# Tuning a nanobody's CDR3 against a Solobacterium glutaredoxin domain protein

The starting design was a nanobody modelled with its CDR3 loop lying along a strand of the target, a glutaredoxin domain-containing protein from Solobacterium. All structures and binding effects here, however plausible, were computed and not measured.

Target sequence: MTKLPQLITTKNCPKCKLIKEYMVQRNFAYEALEAEKNMKLCRNLGIMIAPTMLVHHEDGIEQLIGFEEIQKFVDK

Starting nanobody: DVQLVESGGGLVQPGGSLRLSCAASGDTSRTSQMGWYRQAPGKQRELVATISTGGSTDYADSVKGRFTISRDNAKNTVYLQMNSLRPEDTAVYYCNAMSLYSEYRRIFYWGQGTLVTVSS

The predicted pose of the binder on its target:
């Protein structure tokens, strides 16, 4: 089974709020992660921008950076 | 896709040295960075060292001065020279590549890992 996409967000992030609302409207399943509580993960993966979505594959982790790129993935 | 094959792991005494190798193949045209991560039993995977296509390197604080990352452009291969090894360096070492597809899309790949055990 494929691990759910993980959405990295920060506090006081208008685009994070927008993409969460969009994903709820589309009934798109995901796990929300706060960057402030996951700083080691963010550092290890070079995550510098919120929102960023992590999509898990067998051989790697795909990073979709920013509202527009995440929305494109959700619209598939 | 990028395929990564690590080699060079083994058993070594504290204070010893090992050299790890990682050969990259597949669609390496988009690879902007390669490096090494490690995962000790019961712990999360952590960054050890990175090297960019331009040769810029970066190291975790715990390995600075002891480990050196390098690359051989002709062989599409990166190396990790590990000196002054300590028991806490015991881990599975994973080669890593980051492919940059656009400003907003990148993929991190890992190999299958090579075990390094530092024990007396």
């Amino acid at each position: 089974m494929t691990k759910l996409p993980q959405l990295i967000t920060t506090k006081n992030c208008p685009k994070c709020k927008l993409i969460k609302e969009y994903m709820v409207q589309r009934n798109f399943a995901y796990e929300a992660l706060e960057a402030e509580k996951n700083m080691k993960l963010c550092r290890n993966l070079g995550i510098m921008i919120a929102p960023t979505m992590l999509v898990h594959h067998e051989d790697g982790i795909e990073q979709l950076i920013g509202f527009e790129e995440i929305q494109k993935f959700v619209d598939k | 896709d990028v395929q990564l094959v690590e080699s060079g792991g083994g058993l070594v005494q504290p204070g010893g040295s090992l050299r790890l190798s990682c050969a990259a193949s597949g669609d390496t045209s988009r690879t902007s960075q390669m490096g090494w991560y490690r995962q000790a039993p019961g712990k999360q995977r952590e960054l050890v060292a990175t090297i960019s296509t331009g040769g810029s390197t970066d190291y975790a604080d715990s390995v600075k001065g002891r480990f050196t990352i390098s690359r051989d452009n002709a062989k599409n291969t990166v190396y990790l020279q590990m000196n002054s090894l300590r028991p806490e360096d015991t881990a599975v070492y994973y080669c890593n590549a980051m492919s940059l597809y656009s400003e907003y899309r990148r993929i991190f790949y890992w190999g299958q890992g090579t075990l390094v055990t530092v024990s007396s």

Residues are numbered sequentially along each chain, without an antibody numbering scheme. The nanobody's Tyr104, Arg106, Phe108 and Trp110 formed backbone hydrogen bonds with the target's Ile65, Gln63, Ile61 and Asp59, respectively. Its Arg105 made a salt bridge with target Glu62, while framework Tyr37 and Arg45 hydrogen-bonded to target Asn44.

Each mutant was built from and compared with the template, the best nanobody so far.

## 1. Positions 106 and 108

Changing arginine 106 to glycine and phenylalanine 108 to isoleucine was predicted to weaken binding greatly. No reliable pose emerged. Both original residues had packed against target Gln63, and glycine's flexibility may also have loosened the backbone pairing.

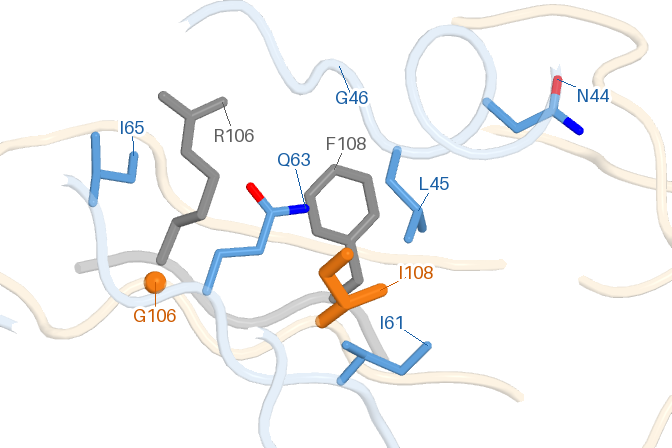
Arginine 106 to glycine and phenylalanine 108 to isoleucine, overlaid on the template's pose, with old side chains gray, new ones orange and target residues, including Leu45 and Gln63, blue. Here and below, any dashes link polar atoms that lie close in one sampled model; the discussion ignores those that don't recur across predictions.

## 2. Positions 105 and 109

With arginine 105 to histidine and tyrosine 109 to lysine, the mutant was expected to be a stronger binder. His105 traded the salt bridge for hydrogen bonds to target Glu62 and Glu69. Lys109 added a salt bridge to target Asp59, which tyrosine had only rested against, and the nanobody's Asp1 no longer sat near that like charge. Both side chains plausibly suited this acidic surface, and the mutant became the template.

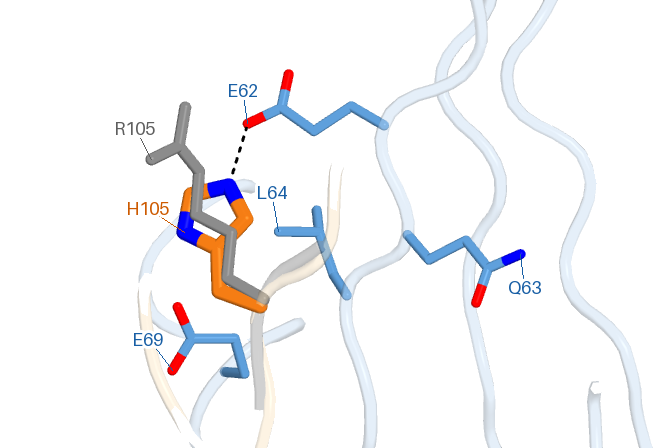
Arginine 105 to histidine beside target Glu62, Leu64 and Glu69.

## 3. Positions 104 and 106

Tyrosine 104 to threonine with arginine 106 to isoleucine was expected to hurt badly. The complex could not be modelled with confidence. In the template, Arg106 hydrogen-bonded to target Gln63 and the Gly46 backbone, which isoleucine's side chain could not do.

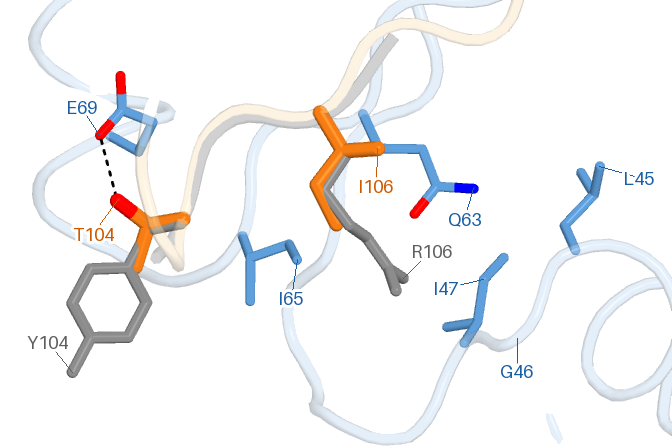
Tyrosine 104 to threonine and arginine 106 to isoleucine near target Gly46, Gln63 and Ile65.

## 4. Positions 106 and 108

Arginine 106 to tyrosine plus phenylalanine 108 to methionine was expected to give a much weaker binder. Its placement was uncertain. Tyrosine perhaps lacked arginine's flexible reach toward target Gly46, though methionine may have shared the blame.

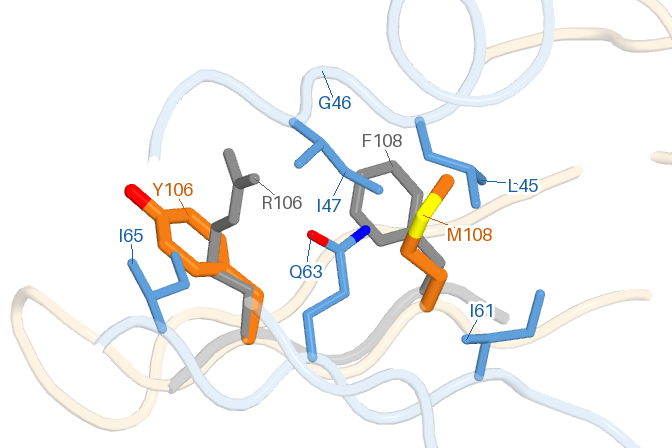
Arginine 106 to tyrosine and phenylalanine 108 to methionine near target Leu45, Gly46 and Gln63.

## 5. Positions 58, 101, 105 and 109

Together, aspartate 58 to asparagine, tyrosine 101 to arginine, histidine 105 to arginine and lysine 109 to tyrosine were predicted to weaken binding. Positions 58 and 101 had no lasting target contact before or after. Arg105 regained its salt bridge with target Glu62 but lay near the target's positive Lys76. Tyr109 could not ion-pair with target Asp59, and the nanobody's Asp1 again approached that acid. Poorer charge matching was a likely cause.

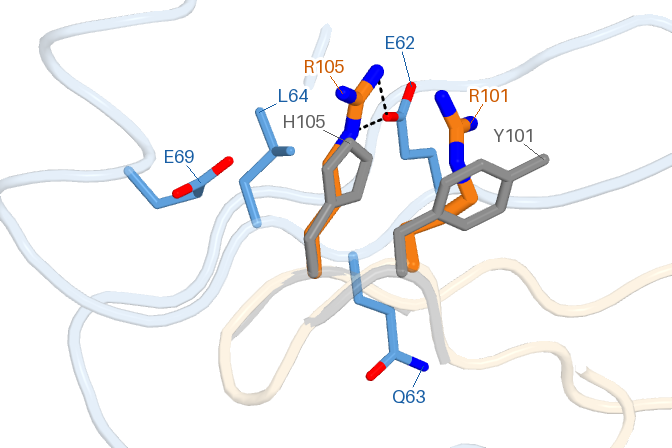
Histidine 105 and tyrosine 101, each changed to arginine, with target Glu62, Leu64 and Glu69.

## 6. Positions 108 and 109

Phenylalanine 108 to tyrosine with lysine 109 to glutamine was expected to hurt. Tyr108 kept the ring's packing and added a hydrogen bond to the backbone of target Leu45. Neutral Gln109, however, only grazed target Asp59 and Gly60, so the lost salt bridge probably outweighed that gain.

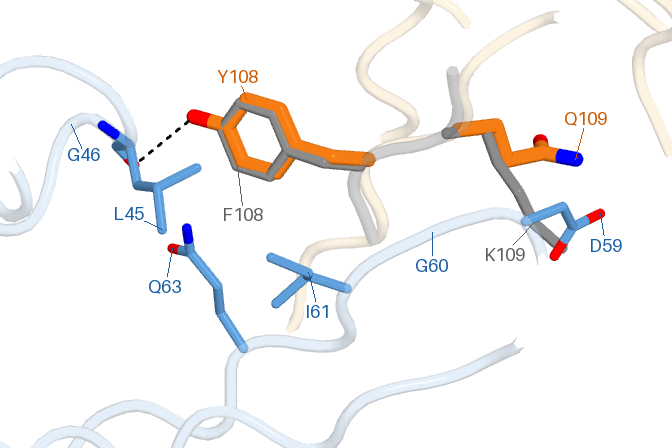
Phenylalanine 108 to tyrosine and lysine 109 to glutamine beside target Leu45, Asp59 and Gly60.

## 7. Positions 103, 104, 105 and 108

A mutant combining glutamate 103 to methionine, tyrosine 104 to phenylalanine, histidine 105 to tyrosine and phenylalanine 108 to leucine was expected to be a far weaker binder. No dependable pose was found. His105's hydrogen bonds to the target's glutamates may have been missed, but the cause could not be isolated.

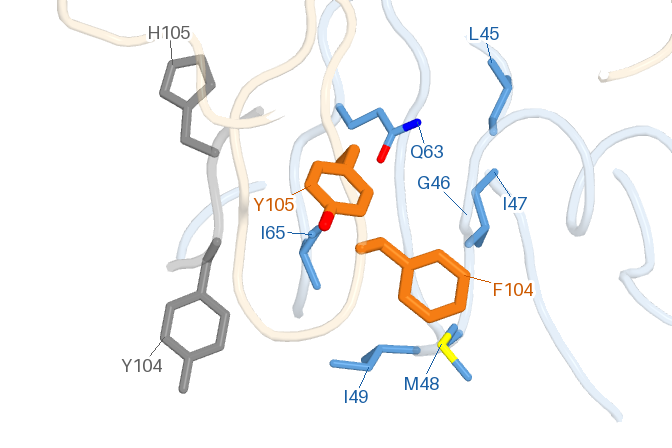
Tyrosine 104 to phenylalanine and histidine 105 to tyrosine, overlaid on the template's pose, with target Ile47, Gln63 and Ile65.

## 8. Positions 105 and 108

Histidine 105 to arginine with phenylalanine 108 to leucine was predicted to leave binding about unchanged. Arg105 formed a salt bridge with target Glu62 but dropped the bond to Glu69. Leu108 kept the backbone bond to target Ile61 without packing on Leu45 or Gln63, and framework Arg45 lost its bond to target Asn44. The phenyl ring therefore seemed dispensable, but the template stayed.

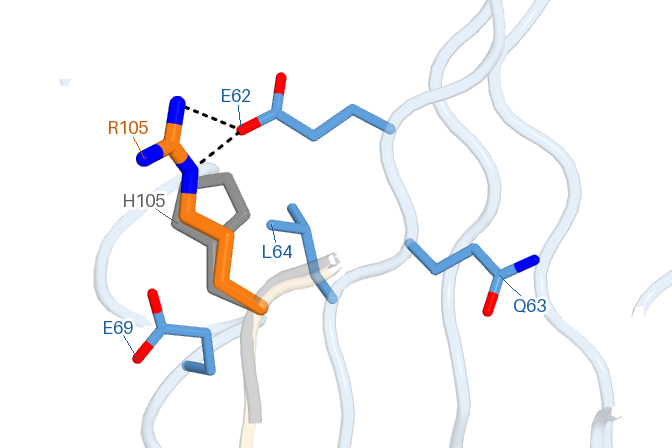
Histidine 105 to arginine beside target Glu62, Leu64 and Glu69.

## 9. Positions 52, 105, 108 and 109

Serine 52 to threonine, histidine 105 to tyrosine, phenylalanine 108 to histidine and lysine 109 to tyrosine were jointly predicted to weaken binding sharply. The mutant had no convincing placement. Ser52 had made no stable target contact, so the CDR3 mutations, which removed the charge facing target Asp59, were likelier causes.

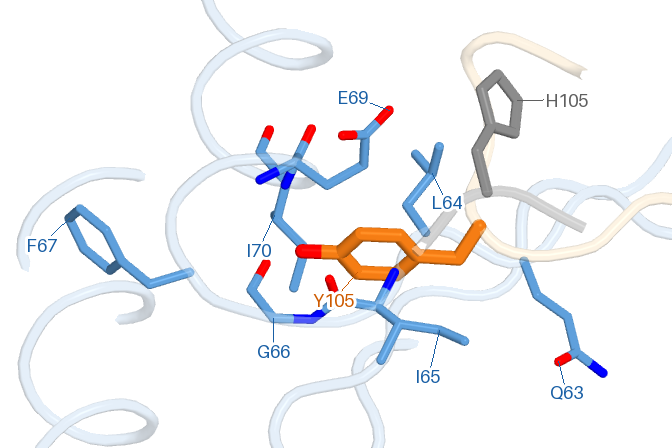
Histidine 105 to tyrosine, overlaid on the template's pose, with target Leu64, Ile65 and Glu69.

## 10. Positions 108 and 109

Pairing phenylalanine 108 to tyrosine with lysine 109 to serine was expected to hurt severely. The pose was unreliable. Because mutant 6 had held its pose with Tyr108, short, uncharged serine appeared to be an even poorer partner than glutamine for target Asp59.

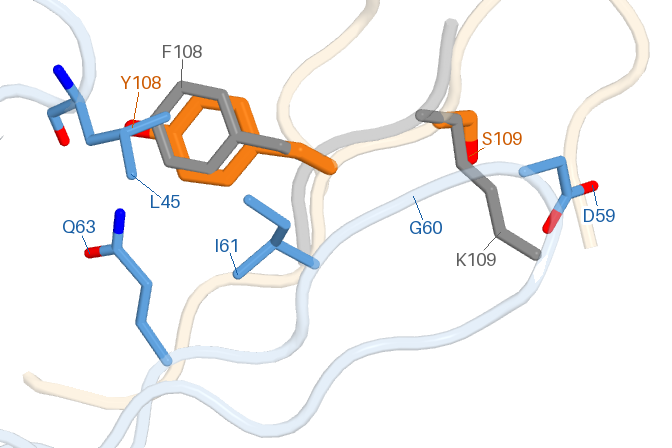
Phenylalanine 108 to tyrosine and lysine 109 to serine, overlaid on the template's pose, near target Leu45 and Asp59.

## 11. Positions 105 and 109

Histidine 105 to alanine and lysine 109 to asparagine were expected to make a much weaker binder. No trustworthy complex resulted. Alanine could not hydrogen-bond to target Glu62 or Glu69, nor asparagine ion-pair with Asp59, so both acidic patches probably lost their anchors.

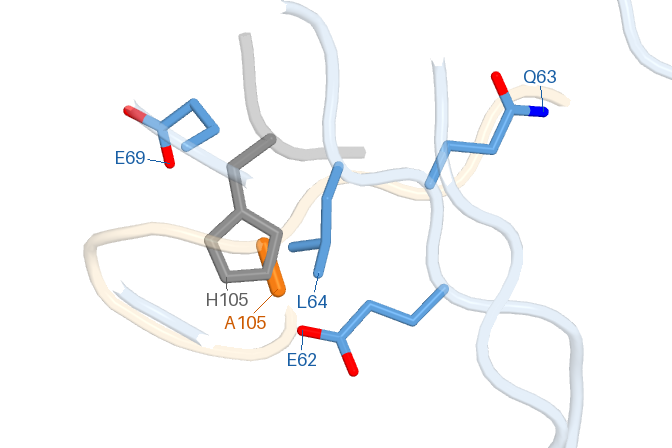
Histidine 105 to alanine beside target Glu62, Leu64 and Glu69.

## 12. Positions 104, 106, 107 and 108

Combining tyrosine 104 to arginine, arginine 106 to glutamate, isoleucine 107 to alanine and phenylalanine 108 to leucine was predicted to weaken binding heavily. The nanobody could not be placed confidently. Glu106 brought negative charge toward an already acidic surface, and Ala107 offered little to pack against target Glu62, either of which may have contributed.

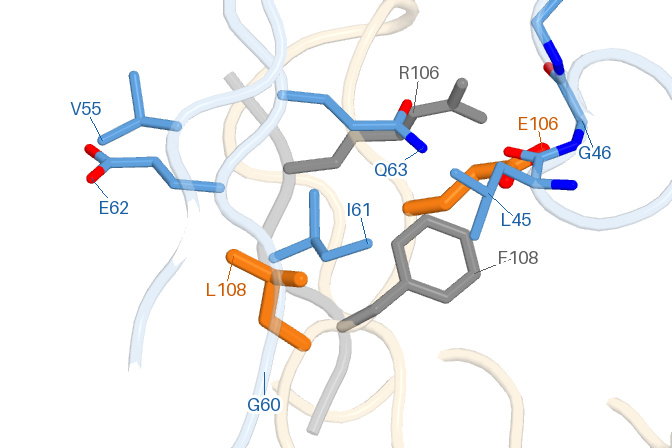
Arginine 106 to glutamate and phenylalanine 108 to leucine, overlaid on the template's pose, near target Gly46, Ile61 and Gln63.

## 13. Positions 107 and 108

Isoleucine 107 to phenylalanine with phenylalanine 108 to leucine was predicted to strengthen binding greatly. Ile107 had touched only target Glu62, whereas Phe107 spread across His57, Asp59, Gly60, Ile61 and Glu62. Leu108 retained just its backbone bond to target Ile61. The broad, flat ring plausibly covered this turn of the target better, although it was never tried without Leu108. This mutant became the template.

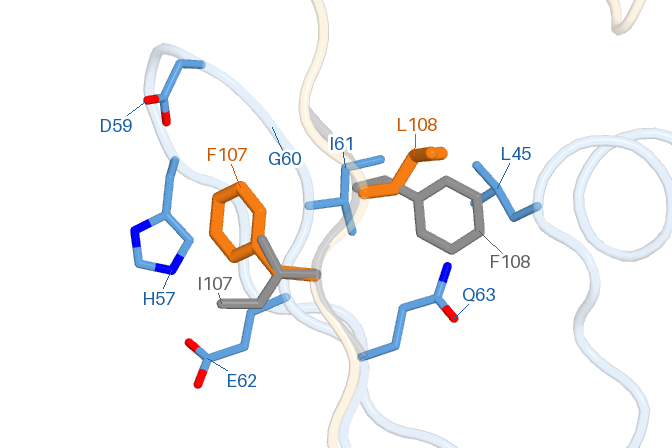
Isoleucine 107 to phenylalanine and phenylalanine 108 to leucine with target His57, Gly60, Ile61 and Glu62.

## 14. Positions 101 and 104

Tyrosine 101 to phenylalanine plus tyrosine 104 to asparagine was expected to make little difference. Position 101 remained without steady target contact. Asn104 gave up packing on target Glu69 but kept the backbone bond and packing with Ile65, suggesting that the ring was unnecessary. The template was retained.

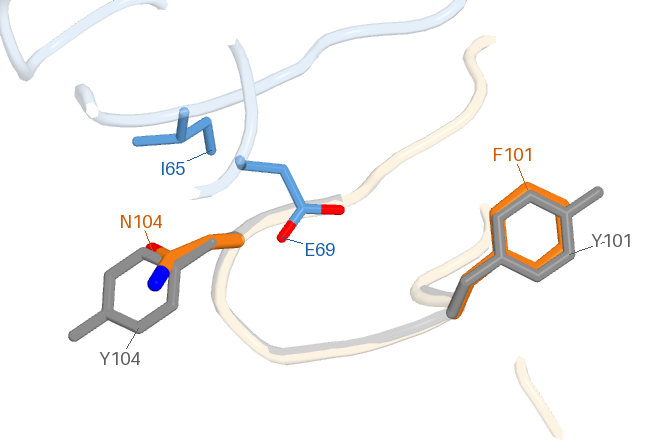
Tyrosine 101 to phenylalanine and tyrosine 104 to asparagine, with target Ile65 and Glu69.

## 15. Positions 104 and 108

With tyrosine 104 to leucine and leucine 108 to arginine, the mutant was expected to be a far weaker binder. It lacked a credible pose. A long, charged side chain may have fitted poorly near the target's nonpolar Leu45 and Ile61, though Leu104 could also have been responsible.

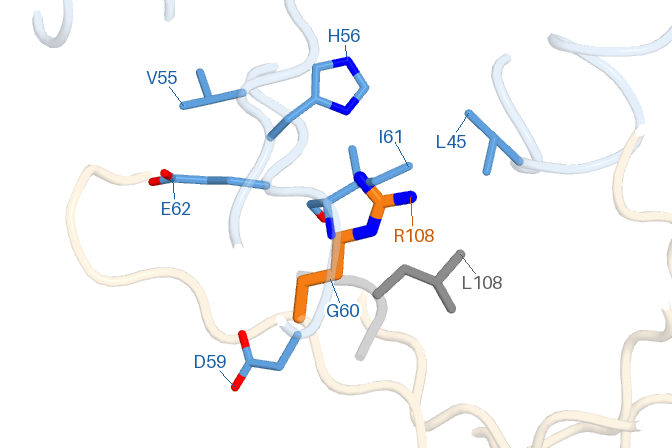
Leucine 108 to arginine, overlaid on the template's pose, near target Leu45, Val55 and Ile61.

## 16. Positions 105, 107, 108 and 109

Histidine 105 to arginine, phenylalanine 107 to isoleucine, leucine 108 to asparagine and lysine 109 to tyrosine were together expected to hurt considerably. No binding arrangement was well supported. Losing both the ring over target Gly60 and the salt bridge to Asp59 was a plausible explanation.

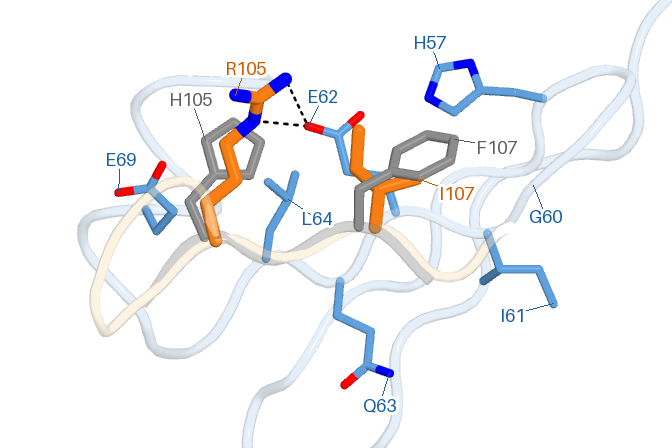
Histidine 105 to arginine and phenylalanine 107 to isoleucine with target His57, Gly60, Glu62 and Glu69.

## 17. Positions 31, 32, 99 and 104

Threonine 31 to valine, serine 32 to alanine, serine 99 to leucine and tyrosine 104 to asparagine were expected to help. Positions 31, 32 and 99 had no persistent target contact before or after. Asn104 again held target Ile65 without Glu69, while Lys109 lost its packing on target Asp59 but kept the salt bridge. These contacts did not explain the gain. All four mutations were carried forward.

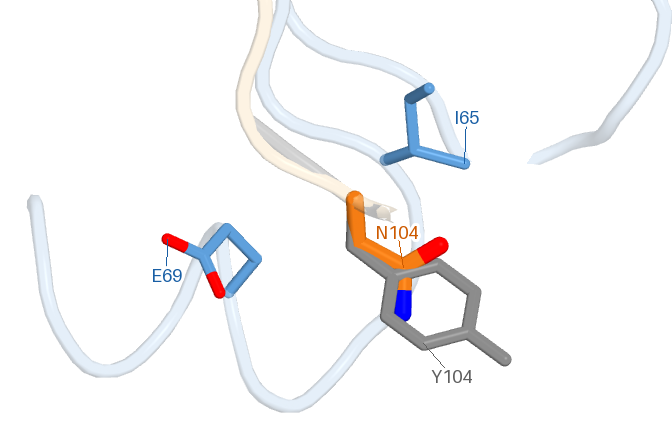
Tyrosine 104 to asparagine beside target Ile65 and Glu69.

## The resulting design and what the target favored

Mutant 17 was the best overall, with a confidently modelled interface, and was expected to be a much stronger binder than the starting design. It combined the mutations of mutants 2, 13 and 17.

Final nanobody: DVQLVESGGGLVQPGGSLRLSCAASGDTSRVAQMGWYRQAPGKQRELVATISTGGSTDYADSVKGRFTISRDNAKNTVYLQMNSLRPEDTAVYYCNAMLLYSENHRFLKWGQGTLVTVSS

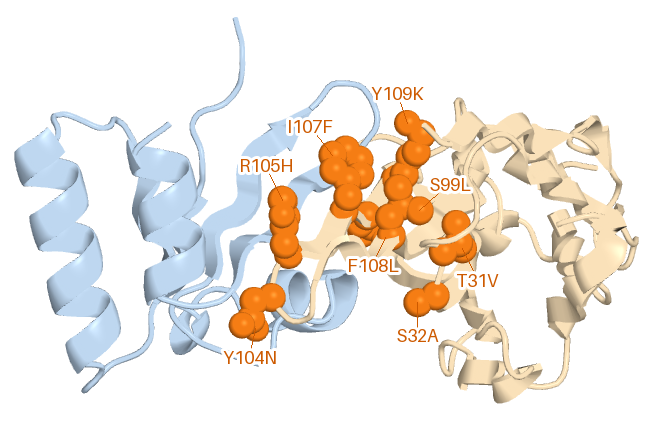
The final complex, with the target pale blue, the nanobody pale orange and side chains that differ from the start as orange spheres.

The predictions favored a CDR3 that paired its backbone with the target from Asp59 to Ile65, using positions 104, 106, 108 and 110, while framework Tyr37 and Arg45 held target Asn44. They favored lysine at 109 against target Asp59, and histidine or possibly arginine at 105 against Glu62. The largest gain came with an aromatic ring at 107, covering target His57 and Asp59 through Glu62, alongside leucine at 108. Position 104 accepted tyrosine or asparagine.

The predictions argued against neutral residues at 109 and against replacing Arg106, which bonded to target Gly46 and Gln63. Histidine, asparagine or arginine at 108, and alanine or tyrosine at 105, also appeared only in much poorer mutants. Since mutations always came in groups, these cautions were inferences, and the safest course was to keep the backbone pairing, a nonpolar residue at 108 and partners for the target's acidic side chains.